User: How can a small protein grip a site that combines a greasy helical face with loops carrying polar groups and aromatic rings? My target is a substrate-binding domain-containing protein from Burkholderiales.

Target sequence: MPGSDVPYVSIDHRQAGTDAVQYLINKGHRRIGFITSDERFLYARQRREGYHAALLRAGLAPAPELVCVTGDNSYAAGSQAAAKLLAVVDPPSAVFAVSDTLAIGAIKGFSKAGRRVPHDVAVMGFDDVPIAGIFEPGLTTVAQPMVELGAAAAEMLLALLDGQRPASRILQHQLVLRESV

Starting 65-residue minibinder: MSALIRVHWPWDPDYEPDEDDDYPAGAVVSDGPITREEAVDALARILAFLGWTREDAEAYVDANR

The two are predicted to dock like this:
């Protein structure tokens, strides 16, 4: 909320989305799909803003047909999103999914359609959940510092309980480069 | 003005966004002092994805007071 002094702990979701898409652009991709789910969540909107910002900075026009909004955050929804993106005239060569779950679902969907990841279509996820590192292909993703976020939130809650007003914190995300891009 | 704790953690299965939900993900939201029970409840929700139970959250809060 603008002007609110409400403390929070987060990563910079807009910058993290920008960094993810910039990496795809750096790898030579120009038509980049975006798979998202429930944009009532601020983080989802901020990651989409990052997607748009990276495209605009590279001189690439956002295309509505490359954005797929799913009904939920499931593997099946990711697979369906992949199928929809392949039906677009001139399909994307890379996709950025708002979560690893959607990304992994998309990889399965591309595979069902005879597309190889990353050779035919690159896939970028978000979160760095445990399966991301052992999935085949290993999932290139944006890691959130989950343990550090939890620790910072716990410290903030203890401070609030003690009547203090802790400062908000932004922790650092990290790109984790694997085989899906 | 009452204390309001709203945990905006994206992996919280009990979290329901509403129309005024503009806080960053993972936020701890309070407009005033919080109680022990509110701190425990918020911590349990925040750390559930790491396997924490409510009992773990109670122990942590009590050990750090």
């Amino acid at each position: 909320m603008p002007g609110s002094d409400v403390p929070y702990v987060s990563i910079d979701h807009r910058q993290a989305g920008t960094d993810a898409v910039q990496y795809l652009i750096n790898k030579g991709h120009r038509r980049i799909g975006f798979i998202t789910s429930d944009e009532r969540f601020l983080y989802a909107r901020q990651r989409r803003e990052g997607y748009h910002a990276a495209l605009l900075r590279a001189g690439l026009a956002p295309a509505p047909e490359l954005v797929c909004v799913t009904g939920d955050n499931s593997y099946a929804a990711g697979s369906q999103a992949a199928a929809k993106l392949l039906a677009v005239v001139d399909p994307p060569s890379a996709v950025f999914a708002v979560s690893d779950t959607l990304a992994i679902g998309a990889i399965k969907g591309f595979s069902k359609a005879g597309r190889r990841v990353p050779h035919d279509v690159a896939v970028m996820g978000f979160d760095d959940v445990p399966i991301a590192g052992i999935f085949e292909p290993g999932l290139t993703t944006v890691a959130q510092p989950m343990v550090e976020l939890g620790a910072a939130a716990a410290e903030m809650l203890l401070a609030l309980l003690d009547g203090q007003r802790p400062a908000s914190r932004i922790l650092q995300h990290q790109l984790v480069l694997r085989e899906s891009v | 003005m009452s204390a309001l704790i709203r945990v905006h953690w994206p992996w919280d299965p009990d979290y329901e966004p509403d129309e005024d939900d503009d806080y960053p993900a993972g936020a701890v939201v309070s407009d005033g002092p919080i109680t022990r029970e509110e701190a425990v409840d918020a911590l349990a929700r925040i750390l559930a994805f790491l396997g924490w139970t409510r009992e773990d959250a109670e122990a942590y809060v009590d050990a750090n007071r």

Expert: It has to cover nonpolar surface while giving buried polar groups hydrogen-bond partners. The structures and binding effects here, however plausible, are predictions rather than measurements. Each round is compared with the parent, the best design so far.

User: Does p.Asp22Ser + p.Ala25Gly + p.Leu47Ser help or hurt binding?

Expert: Neither, by prediction, so the parent stays. Binder position 22 loses its salt bridge to target Arg45, and position 47 leaves target Gly150. Gly25 keeps the backbone hydrogen bond to target Ser10 but gives up packing against target Tyr43. The contacts don't explain why these losses cost so little.

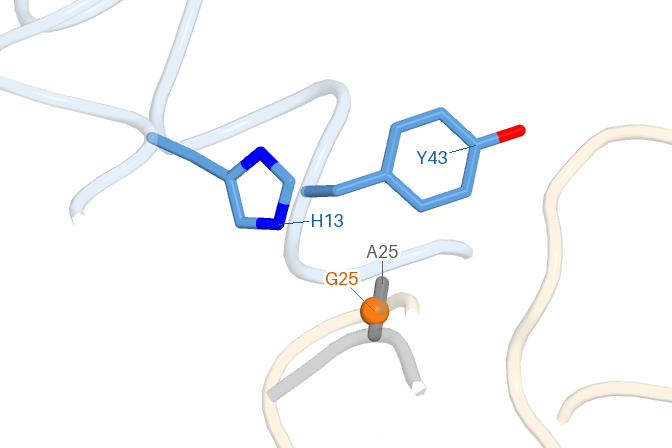
The p.Ala25Gly edit near target His13 and Tyr43, with the old side chain gray, the new orange and target residues blue. Throughout, dashed lines are the polar contacts of just the one model drawn; the description keeps to bonds found in a majority of the models.

User: Is binding gained or reduced with p.Arg65Tyr?

Expert: Neither; predicted binding is about unchanged, and the edit is dropped. The binder trades a salt bridge with target Asp162 for packing there and a hydrogen bond to target Leu161's backbone, apparently an even exchange.

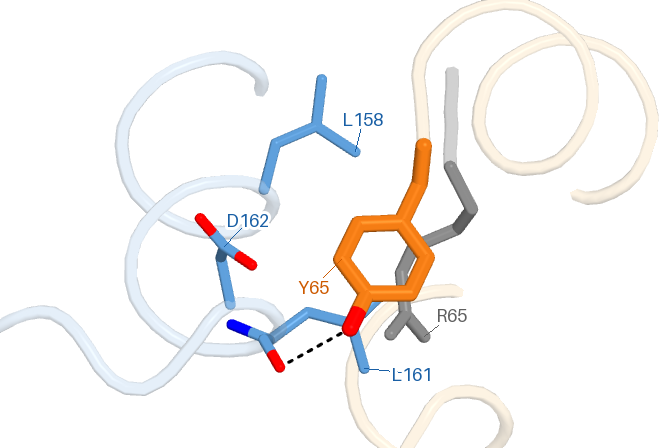
The p.Arg65Tyr edit beside target Leu158, Leu161 and Asp162.

User: How would you categorise p.Ala25Ile + p.Leu43Phe + p.Phe49Arg for affinity?

Expert: Strongly affinity-reducing, in the prediction. In the parent, Ala25 meets target Ser10 and Tyr43, Leu43 meets target Ala154 and Leu157, and Phe49 covers target Met146. The variant cannot be placed reliably. Crowding at 43 or a charge against nonpolar surface at 49 could be responsible.

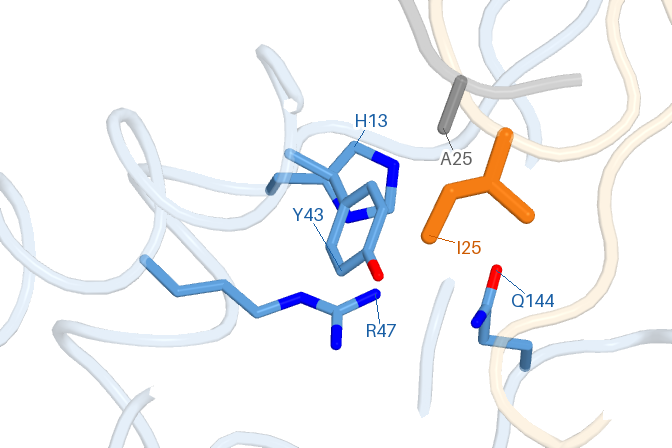
The p.Ala25Ile edit with target His13, Tyr43, Arg47 and Gln144.

User: True or false: p.Ile46Gln would outperform the parent.

Expert: False, it is expected to underperform. Ile46, in the binder's first helix, rests on target Ala153. The variant's pose is uncertain, but a polar amide probably suits that methyl group poorly.

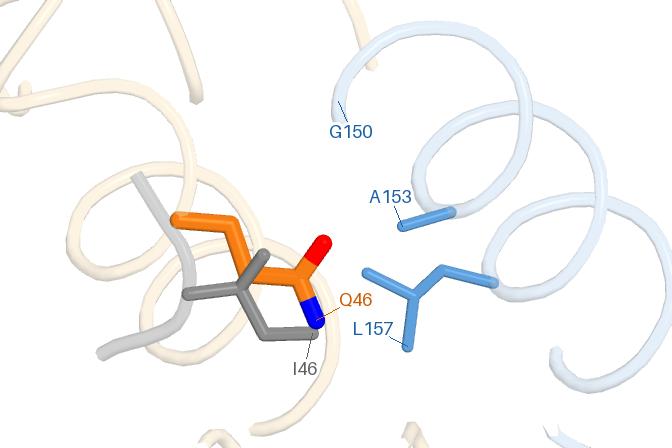
The p.Ile46Gln edit facing target Gly150, Ala153 and Leu157.

User: Does p.Leu50Met + p.Val61Leu + p.Asn64Phe disrupt or promote association?

Expert: Modelled association is disrupted. Val61 and Asn64, in the parent's second helix, lie against target Leu158, while its Leu50 grazes target Val147. Bulkier replacements may fit badly, though there is no dependable pose to show it.

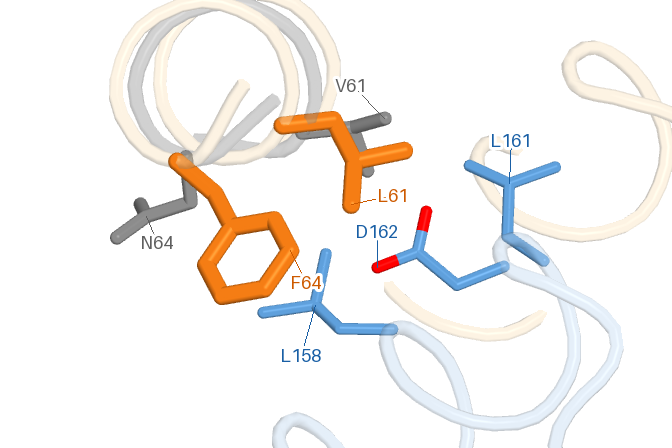
The p.Asn64Phe and p.Val61Leu edits near target Leu158, Leu161 and Asp162.

User: Would p.Val28Ile + p.Val29Met + p.Leu43Ala make the binder better?

Expert: Probably not; it looks worse in the prediction. On the parent's second strand, Val28 touches target Ala153 and Leu157, and Val29 touches target Val6. Shortening binder Leu43 could leave a hollow over target Ala154 and Leu157, but the new contacts are unresolved and the edits inseparable.

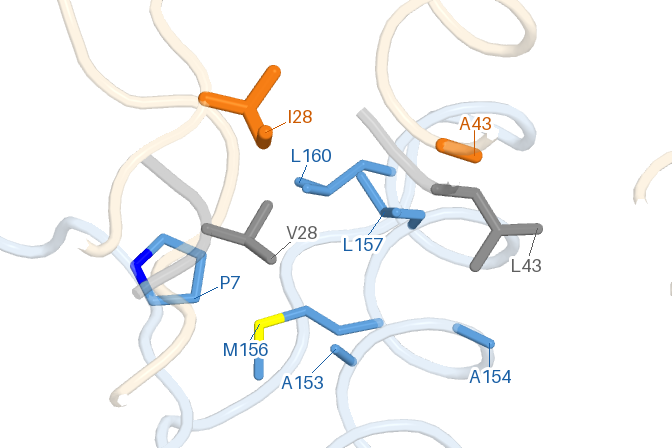
The p.Val28Ile and p.Leu43Ala edits laid onto the parent's pose, near target Ala153, Ala154 and Leu157.

User: Does p.Pro17Glu + p.Tyr23Thr + p.Pro24Ala hurt or help?

Expert: It hurts predicted binding. The parent's loop sets Pro17 against target Arg40 and Phe41, Tyr23 against target Val6, and Pro24 against target Tyr8, Ser10 and Leu42. Replacing the prolines may loosen this loop; no trustworthy pose emerges.

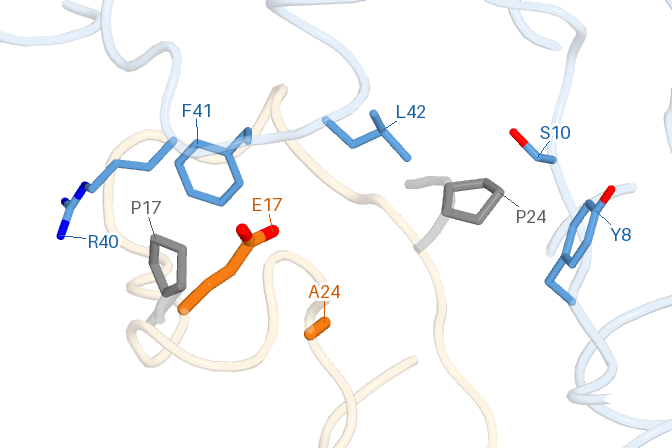
The p.Pro24Ala and p.Pro17Glu edits laid onto the parent's pose, near target Tyr8, Arg40, Phe41 and Leu42.

User: Is binding gained or reduced with p.Leu47Phe?

Expert: Gained, by prediction, and this becomes the parent. Like leucine, Phe47 in the first helix sits on target Gly150, which binder Ile46 now reaches too. Glycine has no side chain, so it plausibly leaves a shallow spot that a broad ring covers better.

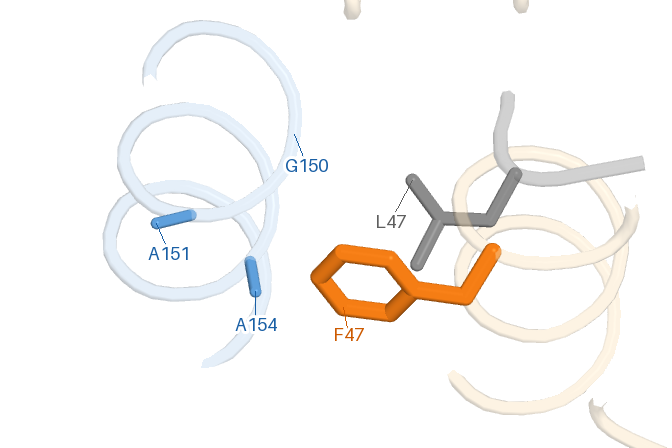
The p.Leu47Phe edit over target Gly150, Ala151 and Ala154.

User: Categorise p.Pro10His + p.Pro17Met + p.Ala39Gln: affinity-enhancing, reducing or neutral?

Expert: Sharply affinity-reducing, as computed. The parent's Pro17 leans on target Arg40 and Phe41, whereas its Pro10 only brushes target Asp127, and its Ala39 target Leu157 and Leu161. Lost loop stiffness or added bulk could matter, but the variant's placement is too uncertain to tell.

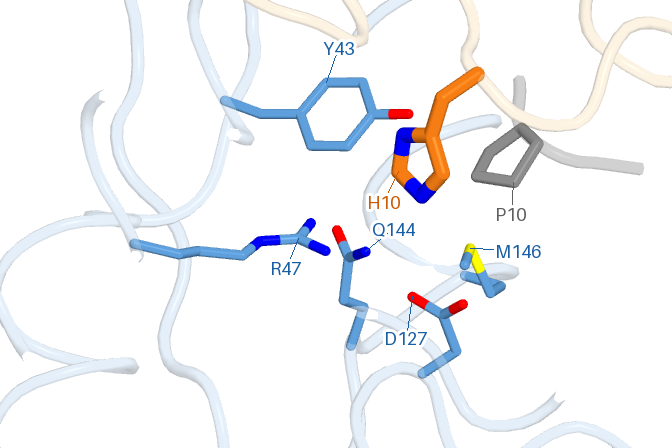
The p.Pro10His edit near target Tyr43, Asp127 and Gln144.

User: True or false: p.Ala25Leu would outperform the parent.

Expert: False, the two are predicted to tie, so alanine stays. This loop position keeps its contact with target Tyr43, adding packing on target His13 and a backbone hydrogen bond to target Ser10. Extra contacts need not mean a better design.

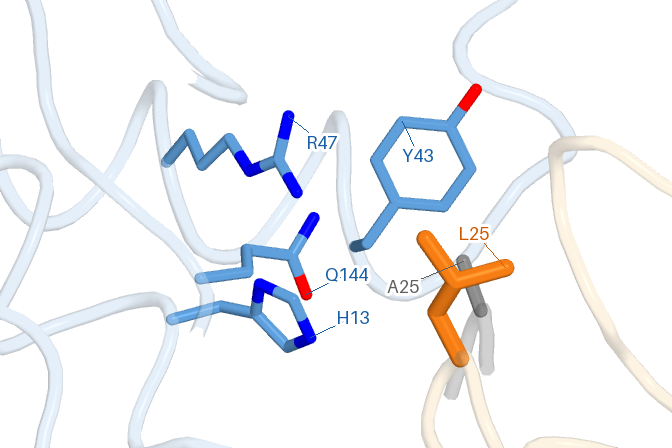
The p.Ala25Leu edit beside target His13 and Tyr43.

User: Does p.Glu19Asp alter association?

Expert: No, modelled association is essentially unaffected, and the parent stays. Either acid in this binder loop only skims target Arg40, so its length probably matters little.

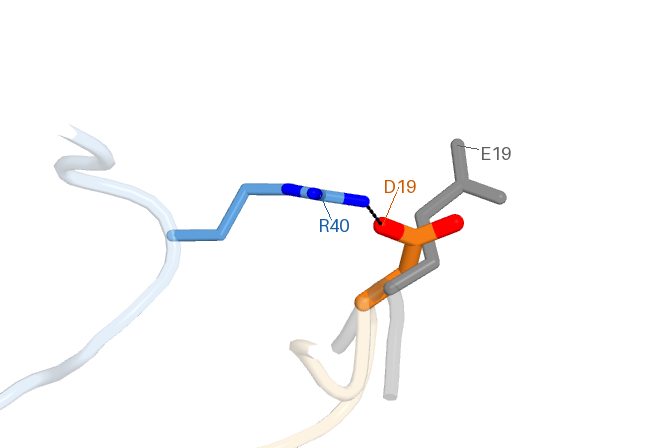
The p.Glu19Asp edit near target Arg40.

User: Would p.Ile5Leu + p.Arg6Tyr + p.His8Asn make the binder better?

Expert: Probably, yes: the predicted gain is large, and this becomes the parent. The pose shifts. Leu5, on the binder's first strand, keeps target Leu157 and adds target Pro7 and Met156. Binder positions 6 and 8 previously had no lasting contact. Now Tyr6 pairs its backbone with those of target Pro7 and Val9 and lies against target Met1, Val6 and Tyr8. Asn8 hydrogen-bonds with target Val9, Ser10, His13, Tyr43 and Gln46 through backbone and side-chain groups.

This strand-like pairing and polar network plausibly outweigh losses such as binder Tyr23 leaving target Val6, though no single edit can take the credit.

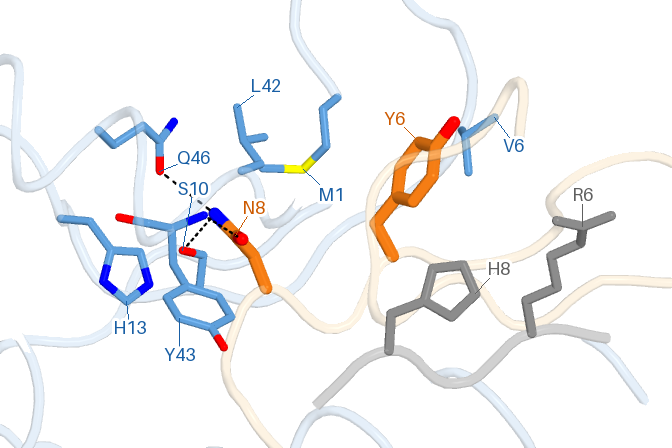
The p.His8Asn and p.Arg6Tyr edits, with the old binder laid onto the new pose, near target Val6, Ser10, His13, Tyr43 and Gln46.

User: Does p.Pro10Ser + p.Trp11Phe + p.Ala25Pro + p.Ala27Thr help or hurt?

Expert: It helps predicted binding, and all these loop edits carry forward. The parent's Trp11 has no stable contact, whereas Phe11 settles against target Gln144, Met146 and Leu149. Binder Ser10 still meets target Tyr43, position 25 leaves target Phe41, and position 27 stays out of contact. The smaller ring may fit better, but other loop contacts rearrange too.

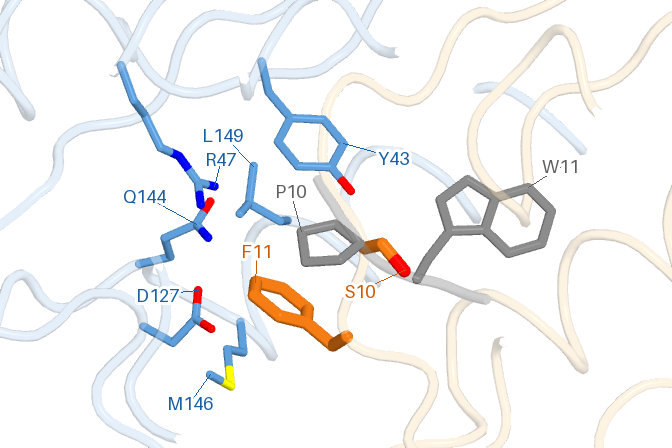
The p.Trp11Phe and p.Pro10Ser edits with target Tyr43, Gln144, Met146 and Leu149.

User: Is binding gained or reduced with p.Tyr6Met + p.Glu19Trp + p.Asp22Phe + p.Phe49Ile?

Expert: Greatly reduced, in the prediction. Binder Met6 keeps the backbone pairing but loses target Pro2. Ile49 loses the ring's hold on target Met146 and Val147, and binder Phe11 leaves target Gln144 and Met146. The new aromatics at 19 and 22 find little or nothing to touch. Lost packing is the likely cost.

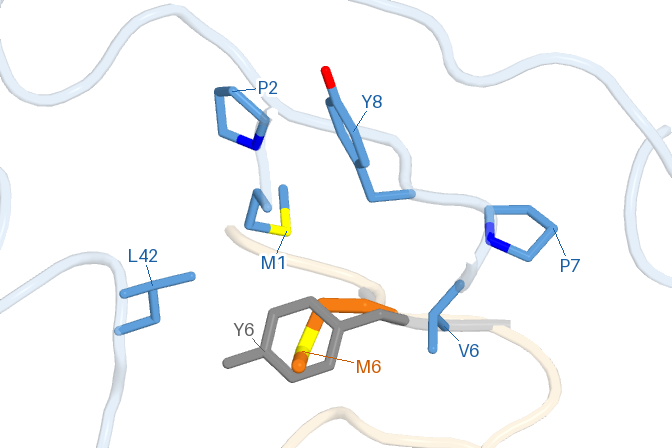
The p.Tyr6Met edit near target Pro2, Pro7 and Tyr8.

User: How would you categorise p.Glu19His + p.Val28Leu + p.Phe49Leu?

Expert: Strongly affinity-reducing, as modelled. Binder positions 19 and 28 remain marginal contacts, while Leu49 loses target Met146 and Val147, and binder Phe11 loses target Gln144. This suggests that hydrophobicity alone cannot replace the ring at 49, although that edit is not isolated.

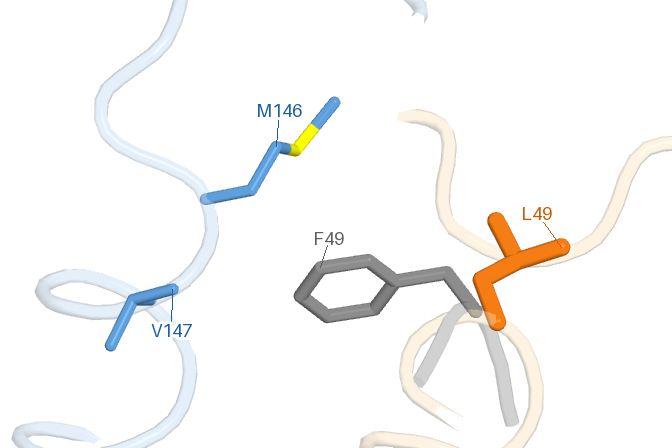
The p.Phe49Leu edit beside target Met146 and Val147.

User: True or false: p.Asn8Gln + p.Phe11Leu + p.Ile34Tyr + p.Phe47Met would outperform the parent.

Expert: False, it is expected to underperform by a wide margin. The edits lengthen the binder's hydrogen-bonding Asn8, remove rings facing target Met146 and Gly150, and enlarge binder Ile34 against target Leu160 and Leu161. Any could contribute, and the new arrangement is unresolved.

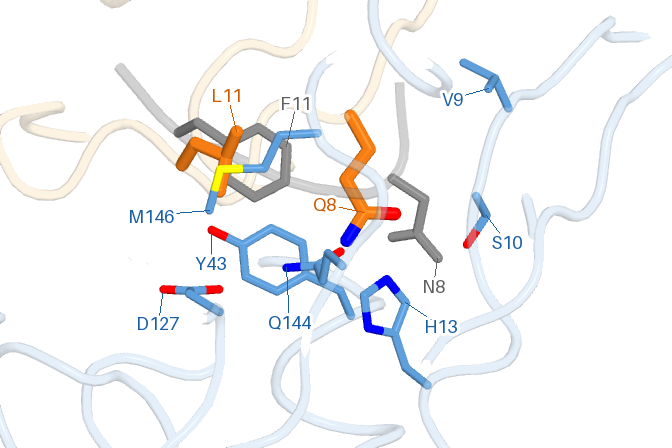
The p.Asn8Gln and p.Phe11Leu edits laid onto the parent's pose, near target Val9, Ser10, Tyr43 and Met146.

User: Which design comes out best overall?

Expert: The one carrying p.Ile5Leu + p.Arg6Tyr + p.His8Asn + p.Pro10Ser + p.Trp11Phe + p.Ala25Pro + p.Ala27Thr + p.Leu47Phe. It is predicted to bind far better than the start, with a confidently modelled interface.

Its sequence: MSALLYVNWSFDPDYEPDEDDDYPPGTVVSDGPITREEAVDALARIFAFLGWTREDAEAYVDANR

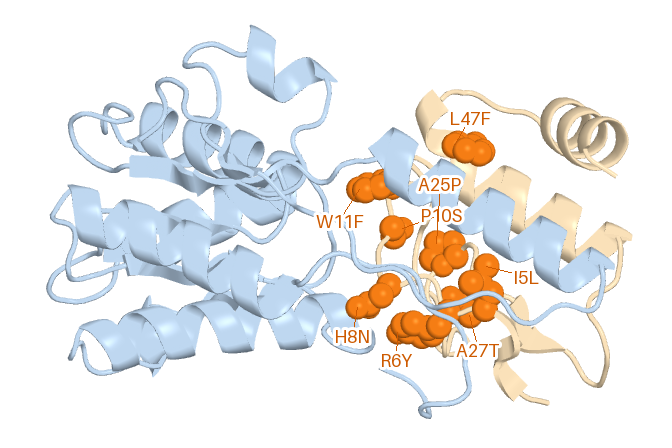
The whole final complex, with the target pale blue, the binder pale orange and side chains that differ from the start as orange spheres.

User: So what does this target want from a binder?

Expert: Along the target's loops, the predictions favor backbone pairing with Pro7 and Val9, supplied by an aromatic binder Tyr6 and a short amide at Asn8, with a nonpolar Leu5 alongside. On the helical face, they favor binder phenylalanines at 11 and 49 around target Met146 and at 47 over target Gly150; only the last is supported by a lone edit. Aliphatic binder Ile34, Leu43 and Ile46 extend that cover.

They disfavor glutamine at binder position 46 and combinations that replace Phe49, resize Leu43 or remove Pro17. Lone edits at 19, 25 and 65 bring no predicted gain, even where they add contacts.